Substitutions in an antibody Fv directed at a virion associated protein

The starting design is an antibody Fv of 232 residues, modelled with loops from both chains resting against the strands and loops of its target, a virion associated protein. All structures and outcomes described here are computed predictions, and none has been tested by experiment.

Target sequence: MLGIFMKRPVDQLDYDIDFSRWLADGDTIASATAAVQPPESMVSAAEVITQPETVKVWLVDGVSGKTASIIVTATTAQRRVKQVEFQLRVRD

Starting design: VH: EVQLVQSGAEVKKPGESLKISCKGSGYNFTDNQIGWVRQMPGKGLEWMGDIDPEYSDAYYSEKFKVQVTISADKSISTAYLQWSSLKASDTAMYYCARRDIIGSLRFDYWGQGTLVTVSS VL: DIVMTQTPLSLSVTPGQPASISCRSSQSLVLWNGTIFLHWYLQKPGQSPQLLIYEASNRFEGVPDRFSGSGSGTDFTLKISRVEAEDVGVYYCMQSLEDPQTFGQGTKVEIK

Co-folded model of the target and the binder:
Amino acid sequence: MLGIFMKRPVDQLDYDIDFSRWLADGDTIASATAAVQPPESMVSAAEVITQPETVKVWLVDGVSGKTASIIVTATTAQRRVKQVEFQLRVRD
Amino acid sequence: EVQLVQSGAEVKKPGESLKISCKGSGYNFTDNQIGWVRQMPGKGLEWMGDIDPEYSDAYYSEKFKVQVTISADKSISTAYLQWSSLKASDTAMYYCARRDIIGSLRFDYWGQGTLVTVSS
Amino acid sequence: DIVMTQTPLSLSVTPGQPASISCRSSQSLVLWNGTIFLHWYLQKPGQSPQLLIYEASNRFEGVPDRFSGSGSGTDFTLKISRVEAEDVGVYYCMQSLEDPQTFGQGTKVEIK
Repeated sequence: MLGIFMKRPVDQLDYDIDFSRWLADGDTIASATAAVQPPESMVSAAEVITQPETVKVWLVDGVSGKTASIIVTATTAQRRVKQVEFQLRVRD
Repeated sequence: EVQLVQSGAEVKKPGESLKISCKGSGYNFTDNQIGWVRQMPGKGLEWMGDIDPEYSDAYYSEKFKVQVTISADKSISTAYLQWSSLKASDTAMYYCARRDIIGSLRFDYWGQGTLVTVSS
Repeated sequence: DIVMTQTPLSLSVTPGQPASISCRSSQSLVLWNGTIFLHWYLQKPGQSPQLLIYEASNRFEGVPDRFSGSGSGTDFTLKISRVEAEDVGVYYCMQSLEDPQTFGQGTKVEIK
């Protein structure tokens, strides 16, 4: 689904973020972090995996009924920083 | 043009089963969730649950979770709401509605409603 | 559950006059990213509900500009600048921020 993604509390799901349109020629992603807001959602970013032009975030847990913002911050080899955000509704 | 067309009115007795339908057209059916909303006679609106027809993932309001089953058949662009054993208290108007796929989970288009009457 | 409280529950309006409906939620409807999960619906007599205003202030396609929405946090208002006969019906606010998604009790608007 577009907009807000759905997740059951027991699901462990990966989400890919494509930075290729934003990256400068010859630049690649060097590192990334993921933050979840608000903490009351109880959603956790279990793993953040970087590729040259994408970031994969594994999301686990969450309280049914709550909506979370997932904030992904990527830093490139050329020291550029970009932050993107998507939304997750936990439901059962 | 987006349309949701529901099955016709039903008159049932307590204990009978029922399955009502909501057929979507004018958009790619699997791009959106379909929600079900109950309106008891003379009352307001209550969200019952949603179906994601791409994966047949149903999500329920806790109030309705054991009372109804929500399903879909994406091959015919149709969502369903069903009862295994109707009660007189199930007498209501039932609407299906499409969830907007951008940003806030509002209902943008609604079916015409299906009146369900359950009486001895 | 998020409780949605509408005032007034009934409103009788002379044609051409303004109308204002309040909706109050038991908790903020604003997500961390600033999105407001408050929507307004109109149910005309004998019809299904229709979306009027989404995300507190955006008019849905085809909705006349005499309808406007405002508010943030927990307090929201729907205004009709000049009520017409076709505006008769029951107006509902709805929150979509948390499950169970909930509606206000409705505000019945009539022509006097």

Binder residues carry the prefix H: or L: for the heavy or light chain, and target residues carry none. Numbering runs sequentially along each chain and follows no antibody convention.

In the heavy chain, H:Asp50 forms a salt bridge with Arg91 and H:Asp57 with Arg8, while H:Tyr59 lies against both arginines and Asp92. H:Leu105 covers Ile4 and Met6. In the light chain, L:Glu98 pairs with Lys66 and L:Asp99 with Arg89 and Arg91, while L:Leu31 rests on Thr67 and Gln87. Each mutant is made from, and compared with, the working design, meaning the best design so far.

The first mutant combines H:tyrosine 59 to aspartate with L:serine 96 to tyrosine, and it scores far below the starting design. No reliable pose is obtained. The CDR-H2 substitution removes the ring that lay against Arg8, Arg91 and Asp92, while the CDR-L3 substitution adds bulk where the backbone was hydrogen bonded to Arg89. Either could be responsible.

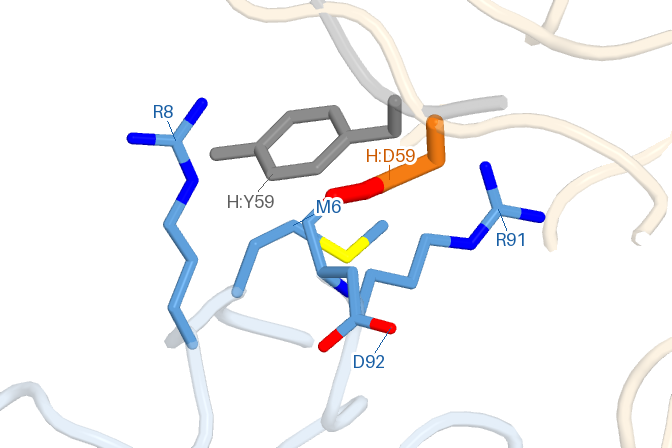
H:tyrosine 59 to aspartate near Met6, Arg8, Arg91 and Asp92, with the old side chain gray, the new one orange and target residues blue. The close-ups each come from a single predicted structure, whose polar contacts are dashed; only those that persist from model to model count as bonds in the text.

Changing H:serine 104 to isoleucine, in CDR-H3, leaves predicted binding about the same. Serine only grazes Ile4, whereas isoleucine packs against it, but L:Trp32 loses its contact with Ile71. The gain and loss may offset each other, and serine is retained.

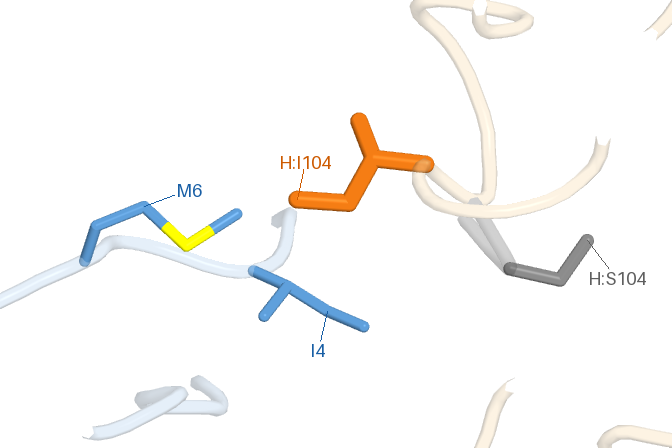
H:serine 104 to isoleucine near Ile4 and Met6, with the old binder laid onto the new pose.

Also in CDR-H3, H:isoleucine 101 to leucine together with H:isoleucine 102 to glycine is favored by the calculation. Both isoleucines only brush Gly3. H:Gly102 does the same, but H:Leu101 forms a main-chain hydrogen bond with the backbone of Ile4. Removing beta-branched side chains may let the loop adopt this geometry, although neither substitution can be credited alone. Both enter the working design.

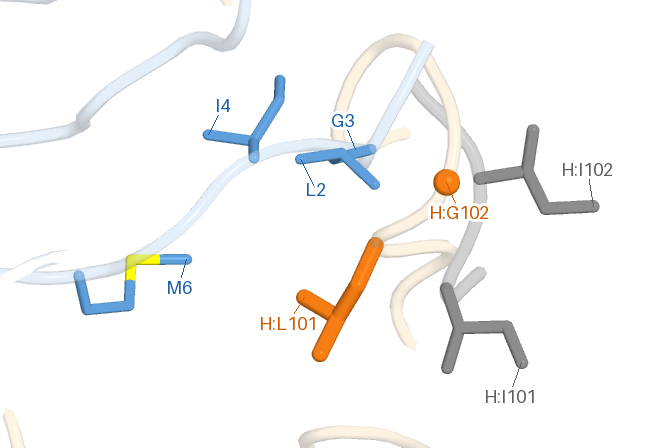
H:isoleucine 101 to leucine and H:isoleucine 102 to glycine, with Leu2, Gly3, Ile4 and Met6.

Pairing H:aspartate 50 to tyrosine with L:aspartate 99 to glutamate is predicted to impair binding severely. Both aspartates formed salt bridges with Arg91, and L:Asp99 also engaged Arg89 and Gly65; the mutant cannot be placed with confidence. Tyrosine removes one charge and glutamate moves the other outward, so either may spoil the fit around the arginines.

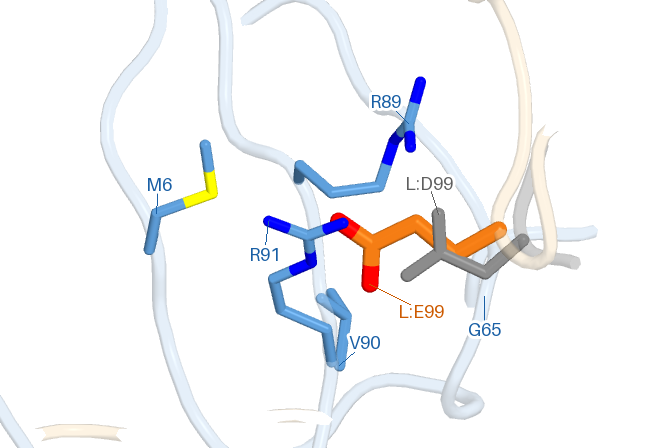
L:aspartate 99 to glutamate, laid onto the earlier design's pose, with Met6, Gly65, Arg89, Val90 and Arg91.

In CDR-L1, L:leucine 31 to phenylalanine scores above the working design. The ring keeps leucine's contacts with Thr67 and Gln87 and extends to Pro38, Ala68 and Ser69, probably because a broad, flat group suits this patch of mostly small side chains. Elsewhere, H:Trp47 gains packing against Arg91, H:Tyr59 against Met6 and H:Leu105 against Arg89, while L:Phe37 loses its packing against Ile4. The phenylalanine is carried forward.

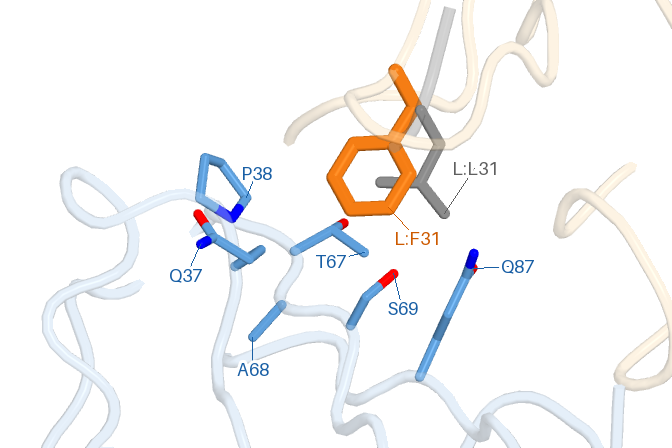
L:leucine 31 to phenylalanine, with Gln37, Pro38, Thr67, Ala68, Ser69 and Gln87.

The calculation strongly disfavors L:glutamate 98 to tyrosine, in CDR-L3. Glutamate lies along Lys66 and forms a salt bridge with it, and the mutant yields no dependable pose. Tyrosine could pack against a lysine but cannot balance its charge, which suggests that the ion pair matters.

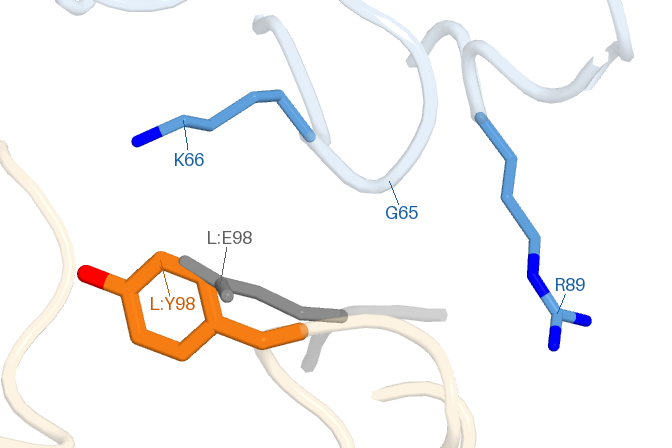
L:glutamate 98 to tyrosine, with Gly65, Lys66 and Arg89.

A mutant carrying H:tyrosine 59 to glutamate scores far below the working design. Its placement is uncertain. An acid might seem a natural partner for Arg8 and Arg91, but the tyrosine also touches Met6 and Asp92. Glutamate presumably gives up that broad packing surface and may repel Asp92.

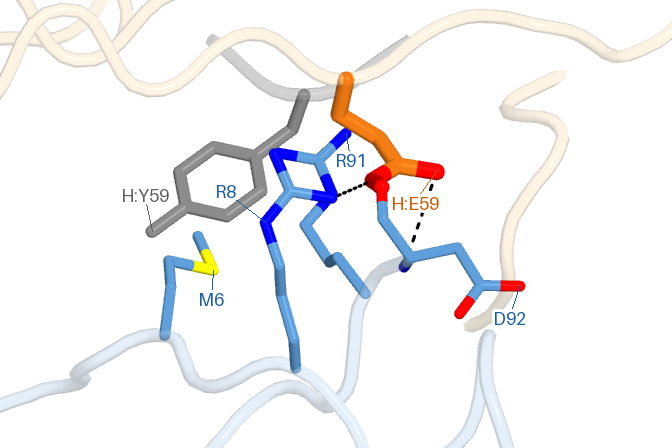
H:tyrosine 59 to glutamate, with Met6, Arg8, Arg91 and Asp92.

Changing L:phenylalanine 37 to tryptophan, in CDR-L1, is predicted to improve binding. Phenylalanine now only skims Gln87; the larger indole also reaches Ile4, Thr67 and Arg89, all lightly. L:Trp32 gains a hydrogen bond to Ser69, while those from L:Asn33 to Glu85 and from the L:Leu97 backbone to Thr67 disappear. These mixed changes do not clearly explain the gain. The tryptophan joins the working design.

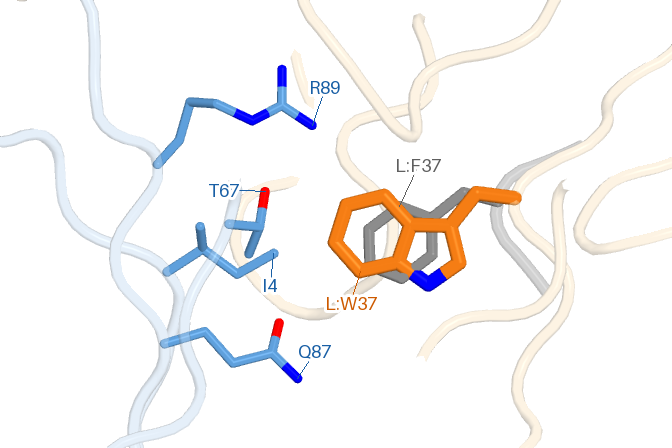
L:phenylalanine 37 to tryptophan, with Ile4, Thr67, Gln87 and Arg89.

The combination of H:glutamine 33 to tyrosine and L:glutamine 101 to tryptophan is heavily disfavored by the calculation. H:Gln33, in CDR-H1, rested on Met6, and L:Gln101, in CDR-L3, lay at the edge of Arg89 and Arg91. No trustworthy pose emerges with the aromatic replacements. Crowding is a plausible cause, but it cannot be assigned to either site.

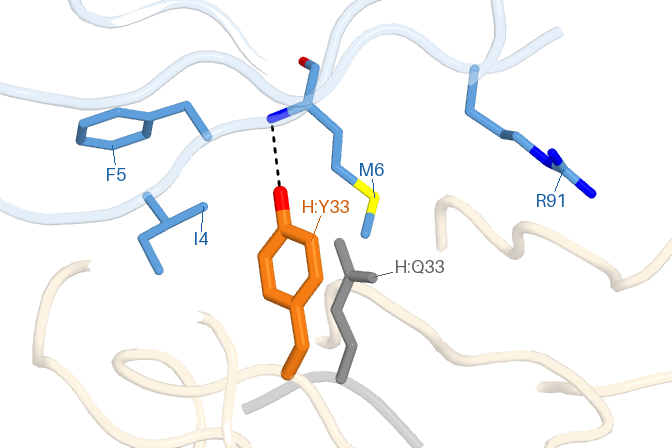
H:glutamine 33 to tyrosine, with Ile4, Phe5, Met6 and Arg91.

With H:tyrosine 59 to phenylalanine and L:glutamine 101 to arginine, the mutant scores far below the working design. Phenylalanine keeps the contacts with Met6, Arg8 and Arg91 but loses Asp92, and L:Arg101 puts a positive charge beside Arg89. The pose shifts, so that H:Asp50 pairs with Arg89 in place of Arg91 and H:Tyr60 loses its backbone hydrogen bond with Asp92. Charge repulsion and the missing hydroxyl may both contribute.

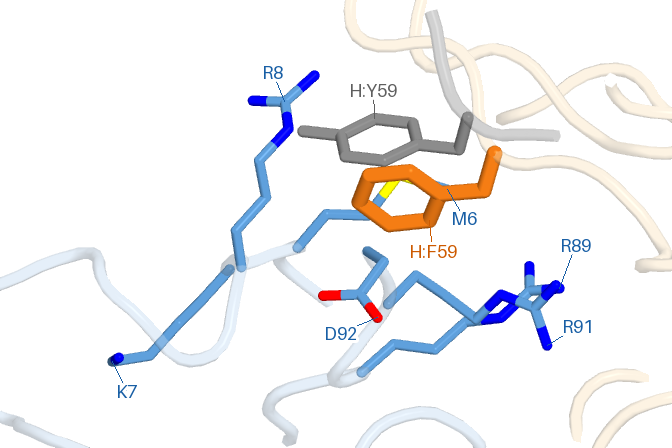
H:tyrosine 59 to phenylalanine, with Met6, Lys7, Arg8, Arg89, Arg91 and Asp92.

In CDR-H2, H:alanine 58 to tryptophan is predicted to impair binding. The backbone hydrogen bond to Arg8 survives, but H:Asp57 loses its salt bridge with Arg8 and H:Tyr60 its backbone bond with Asp92. The bulky ring apparently disturbs its neighbors without adding contacts of its own.

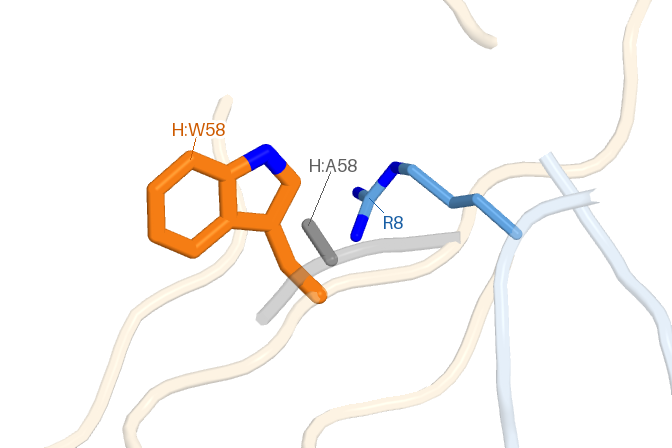
H:alanine 58 to tryptophan, with Arg8.

The calculation strongly disfavors H:aspartate 50 to tryptophan combined with H:glycine 103 to tyrosine. H:Trp50 packs against Met6 and Arg91 in place of the Arg91 salt bridge, which passes to H:Asp57. H:Tyr103 finds no lasting contact where glycine brushed Met1 and Ile4, and the H:Ala58 bond to Arg8 is lost. Packing may be a poor exchange for charge at H:50, though losing the CDR-H3 glycine could also be costly.

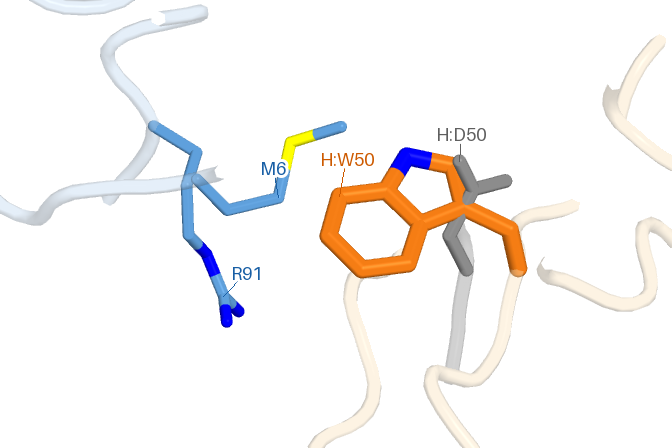
H:aspartate 50 to tryptophan, with Met6 and Arg91.

Together, H:leucine 105 to asparagine and L:aspartate 99 to glycine are predicted to impair binding greatly. Asparagine still touches Arg89 but no longer covers the nonpolar Ile4 and Met6. Glycine keeps the backbone bond with Gly65 but forfeits the salt bridges to Arg89 and Arg91, and H:Asp50 loses its bridge as well. Hydrophobic packing and charge pairing go at once, so their shares cannot be separated.

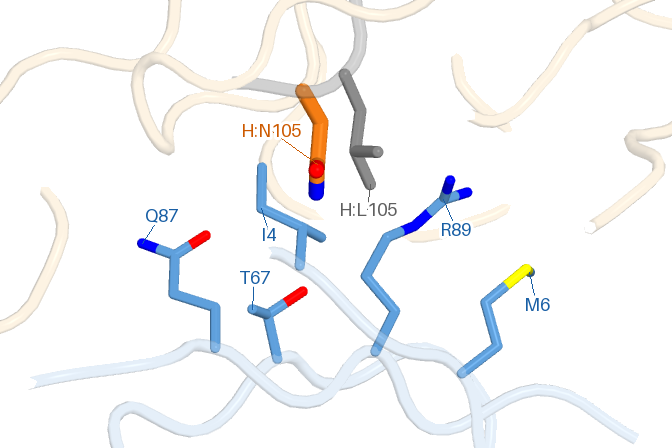
H:leucine 105 to asparagine, with Ile4, Met6, Thr67, Gln87 and Arg89.

The substitution L:phenylalanine 31 to asparagine scores below the working design. The ring, which by now rests on Pro38 and Thr67, gives way to an amide hydrogen bonded to Gln87, and L:Trp32 loses its bond to Ser69. The new polar contact seems not to repay these losses, even with the L:Leu97 bond to Thr67 restored.

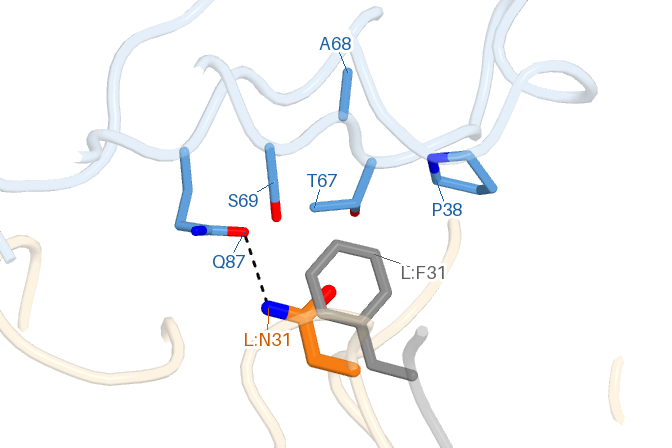
L:phenylalanine 31 to asparagine, with Pro38, Thr67, Ala68, Ser69 and Gln87.

Combining L:phenylalanine 31 to leucine with L:glutamine 101 to phenylalanine is sharply disfavored by the calculation. Leucine packs against Gln87 instead of Pro38 and Thr67, while L:Phe101, like glutamine, scarcely reaches Arg89 and Arg91. Heavy-chain contacts also disappear, including H:Gln33 with Met6 and H:Trp47 with Arg91, suggesting a disturbance that spreads across the interface.

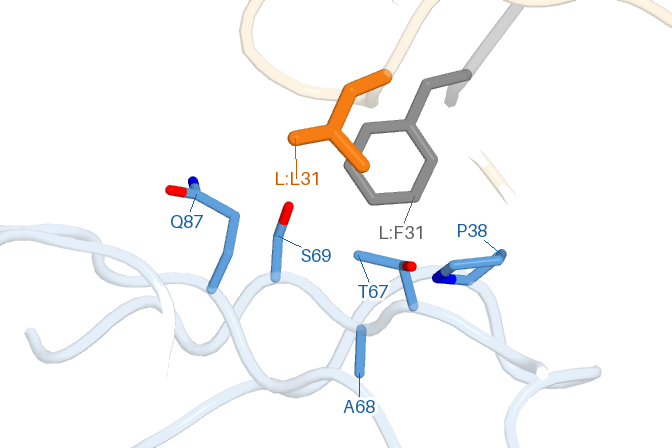
L:phenylalanine 31 to leucine in the double mutant, with Pro38, Thr67, Ala68, Ser69 and Gln87.

Changing H:serine 104 to tyrosine is predicted to impair binding. Tyrosine keeps serine's glancing contact with Ile4 and adds another with Gln87. Although L:Trp37 now packs against Ile4, H:Leu101 loses its backbone bond to that residue. Since isoleucine was tolerated here in the starting design, the difficulty may lie in fitting an aromatic ring into the altered loop.

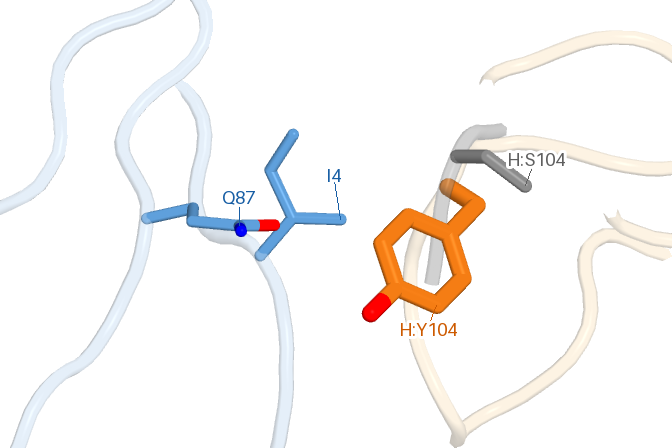
H:serine 104 to tyrosine, with Ile4 and Gln87.

The calculation disfavors L:tryptophan 37 to proline. The light contacts with Ile4, Thr67, Gln87 and Arg89 vanish, and proline makes no persistent ones in return. As tryptophan also outscored phenylalanine, it may help by filling space, though proline could additionally strain the backbone.

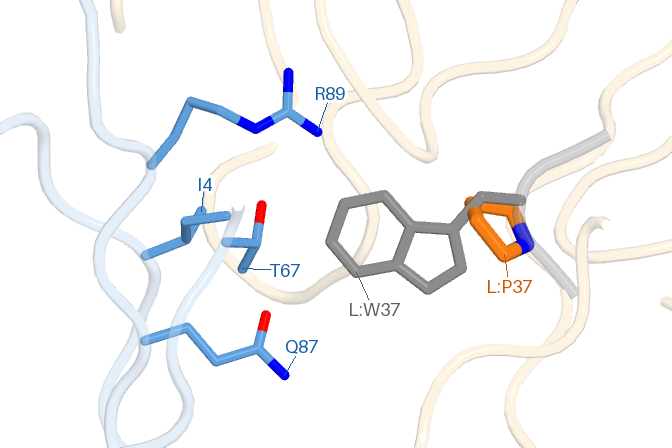
L:tryptophan 37 to proline, with Ile4, Thr67, Gln87 and Arg89.

On its own, L:phenylalanine 31 to leucine scores far below the working design. Leucine touches Thr67 and Gln87 but misses Pro38, and L:Trp32 loses both its Pro38 packing and its Ser69 hydrogen bond. Gains at Glu85, Ile4 and Thr67 do not compensate. This substitution could therefore account for the earlier result with L:Phe101. Because leucine fares worse than asparagine, ring shape probably matters more here than hydrophobicity alone.

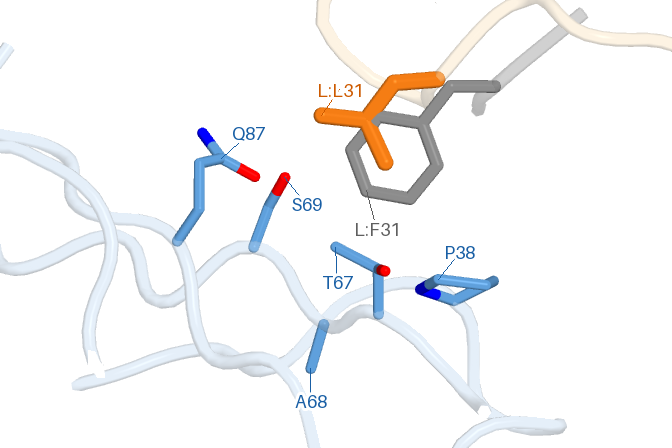
L:phenylalanine 31 to leucine alone, with Pro38, Thr67, Ala68, Ser69 and Gln87.

The best design overall carries H:isoleucine 101 to leucine, H:isoleucine 102 to glycine, L:leucine 31 to phenylalanine and L:phenylalanine 37 to tryptophan. It scores far above the starting design, and its interface is predicted with confidence.

Final design: VH: EVQLVQSGAEVKKPGESLKISCKGSGYNFTDNQIGWVRQMPGKGLEWMGDIDPEYSDAYYSEKFKVQVTISADKSISTAYLQWSSLKASDTAMYYCARRDLGGSLRFDYWGQGTLVTVSS VL: DIVMTQTPLSLSVTPGQPASISCRSSQSLVFWNGTIWLHWYLQKPGQSPQLLIYEASNRFEGVPDRFSGSGSGTDFTLKISRVEAEDVGVYYCMQSLEDPQTFGQGTKVEIK

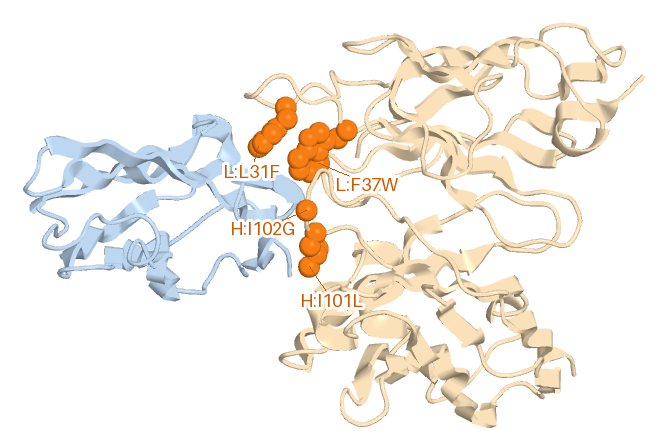
The final complex, with the target pale blue, the binder pale orange and the side chains that differ from the start as orange spheres.

Against this target, the predictions favor acidic side chains facing the basic residues: H:Asp50 and L:Asp99 at Arg91, L:Asp99 also at Arg89, L:Glu98 at Lys66 and H:Asp57 at Arg8. The evidence is most direct for L:Glu98, the only one of these changed alone. Charge does not suit every position near the arginines, however, and at H:59 the preferred residue is tyrosine, spread across Met6, Arg8, Arg91 and Asp92.

Around these ion pairs, the predictions favor phenylalanine at L:31 over Pro38 and Thr67, with L:Trp32 bonded to Ser69 and a large tryptophan at L:37. In CDR-H3 they favor H:Leu101 with H:Gly102, where the main chain bonds to Ile4, and a nonpolar H:Leu105 over Ile4 and Met6.

They argue against an acid at H:59, tyrosine at L:98 or H:104, tryptophan at H:58, leucine or asparagine at L:31, and proline at L:37. Aromatic residues at H:33, H:50 and L:96, and bulky or positive ones at L:101, also deserve caution, although they appear only in double mutants. In general, added bulk is predicted to help in CDR-L1, provided that the salt bridges and the heavy chain's backbone hydrogen bonds stay in place.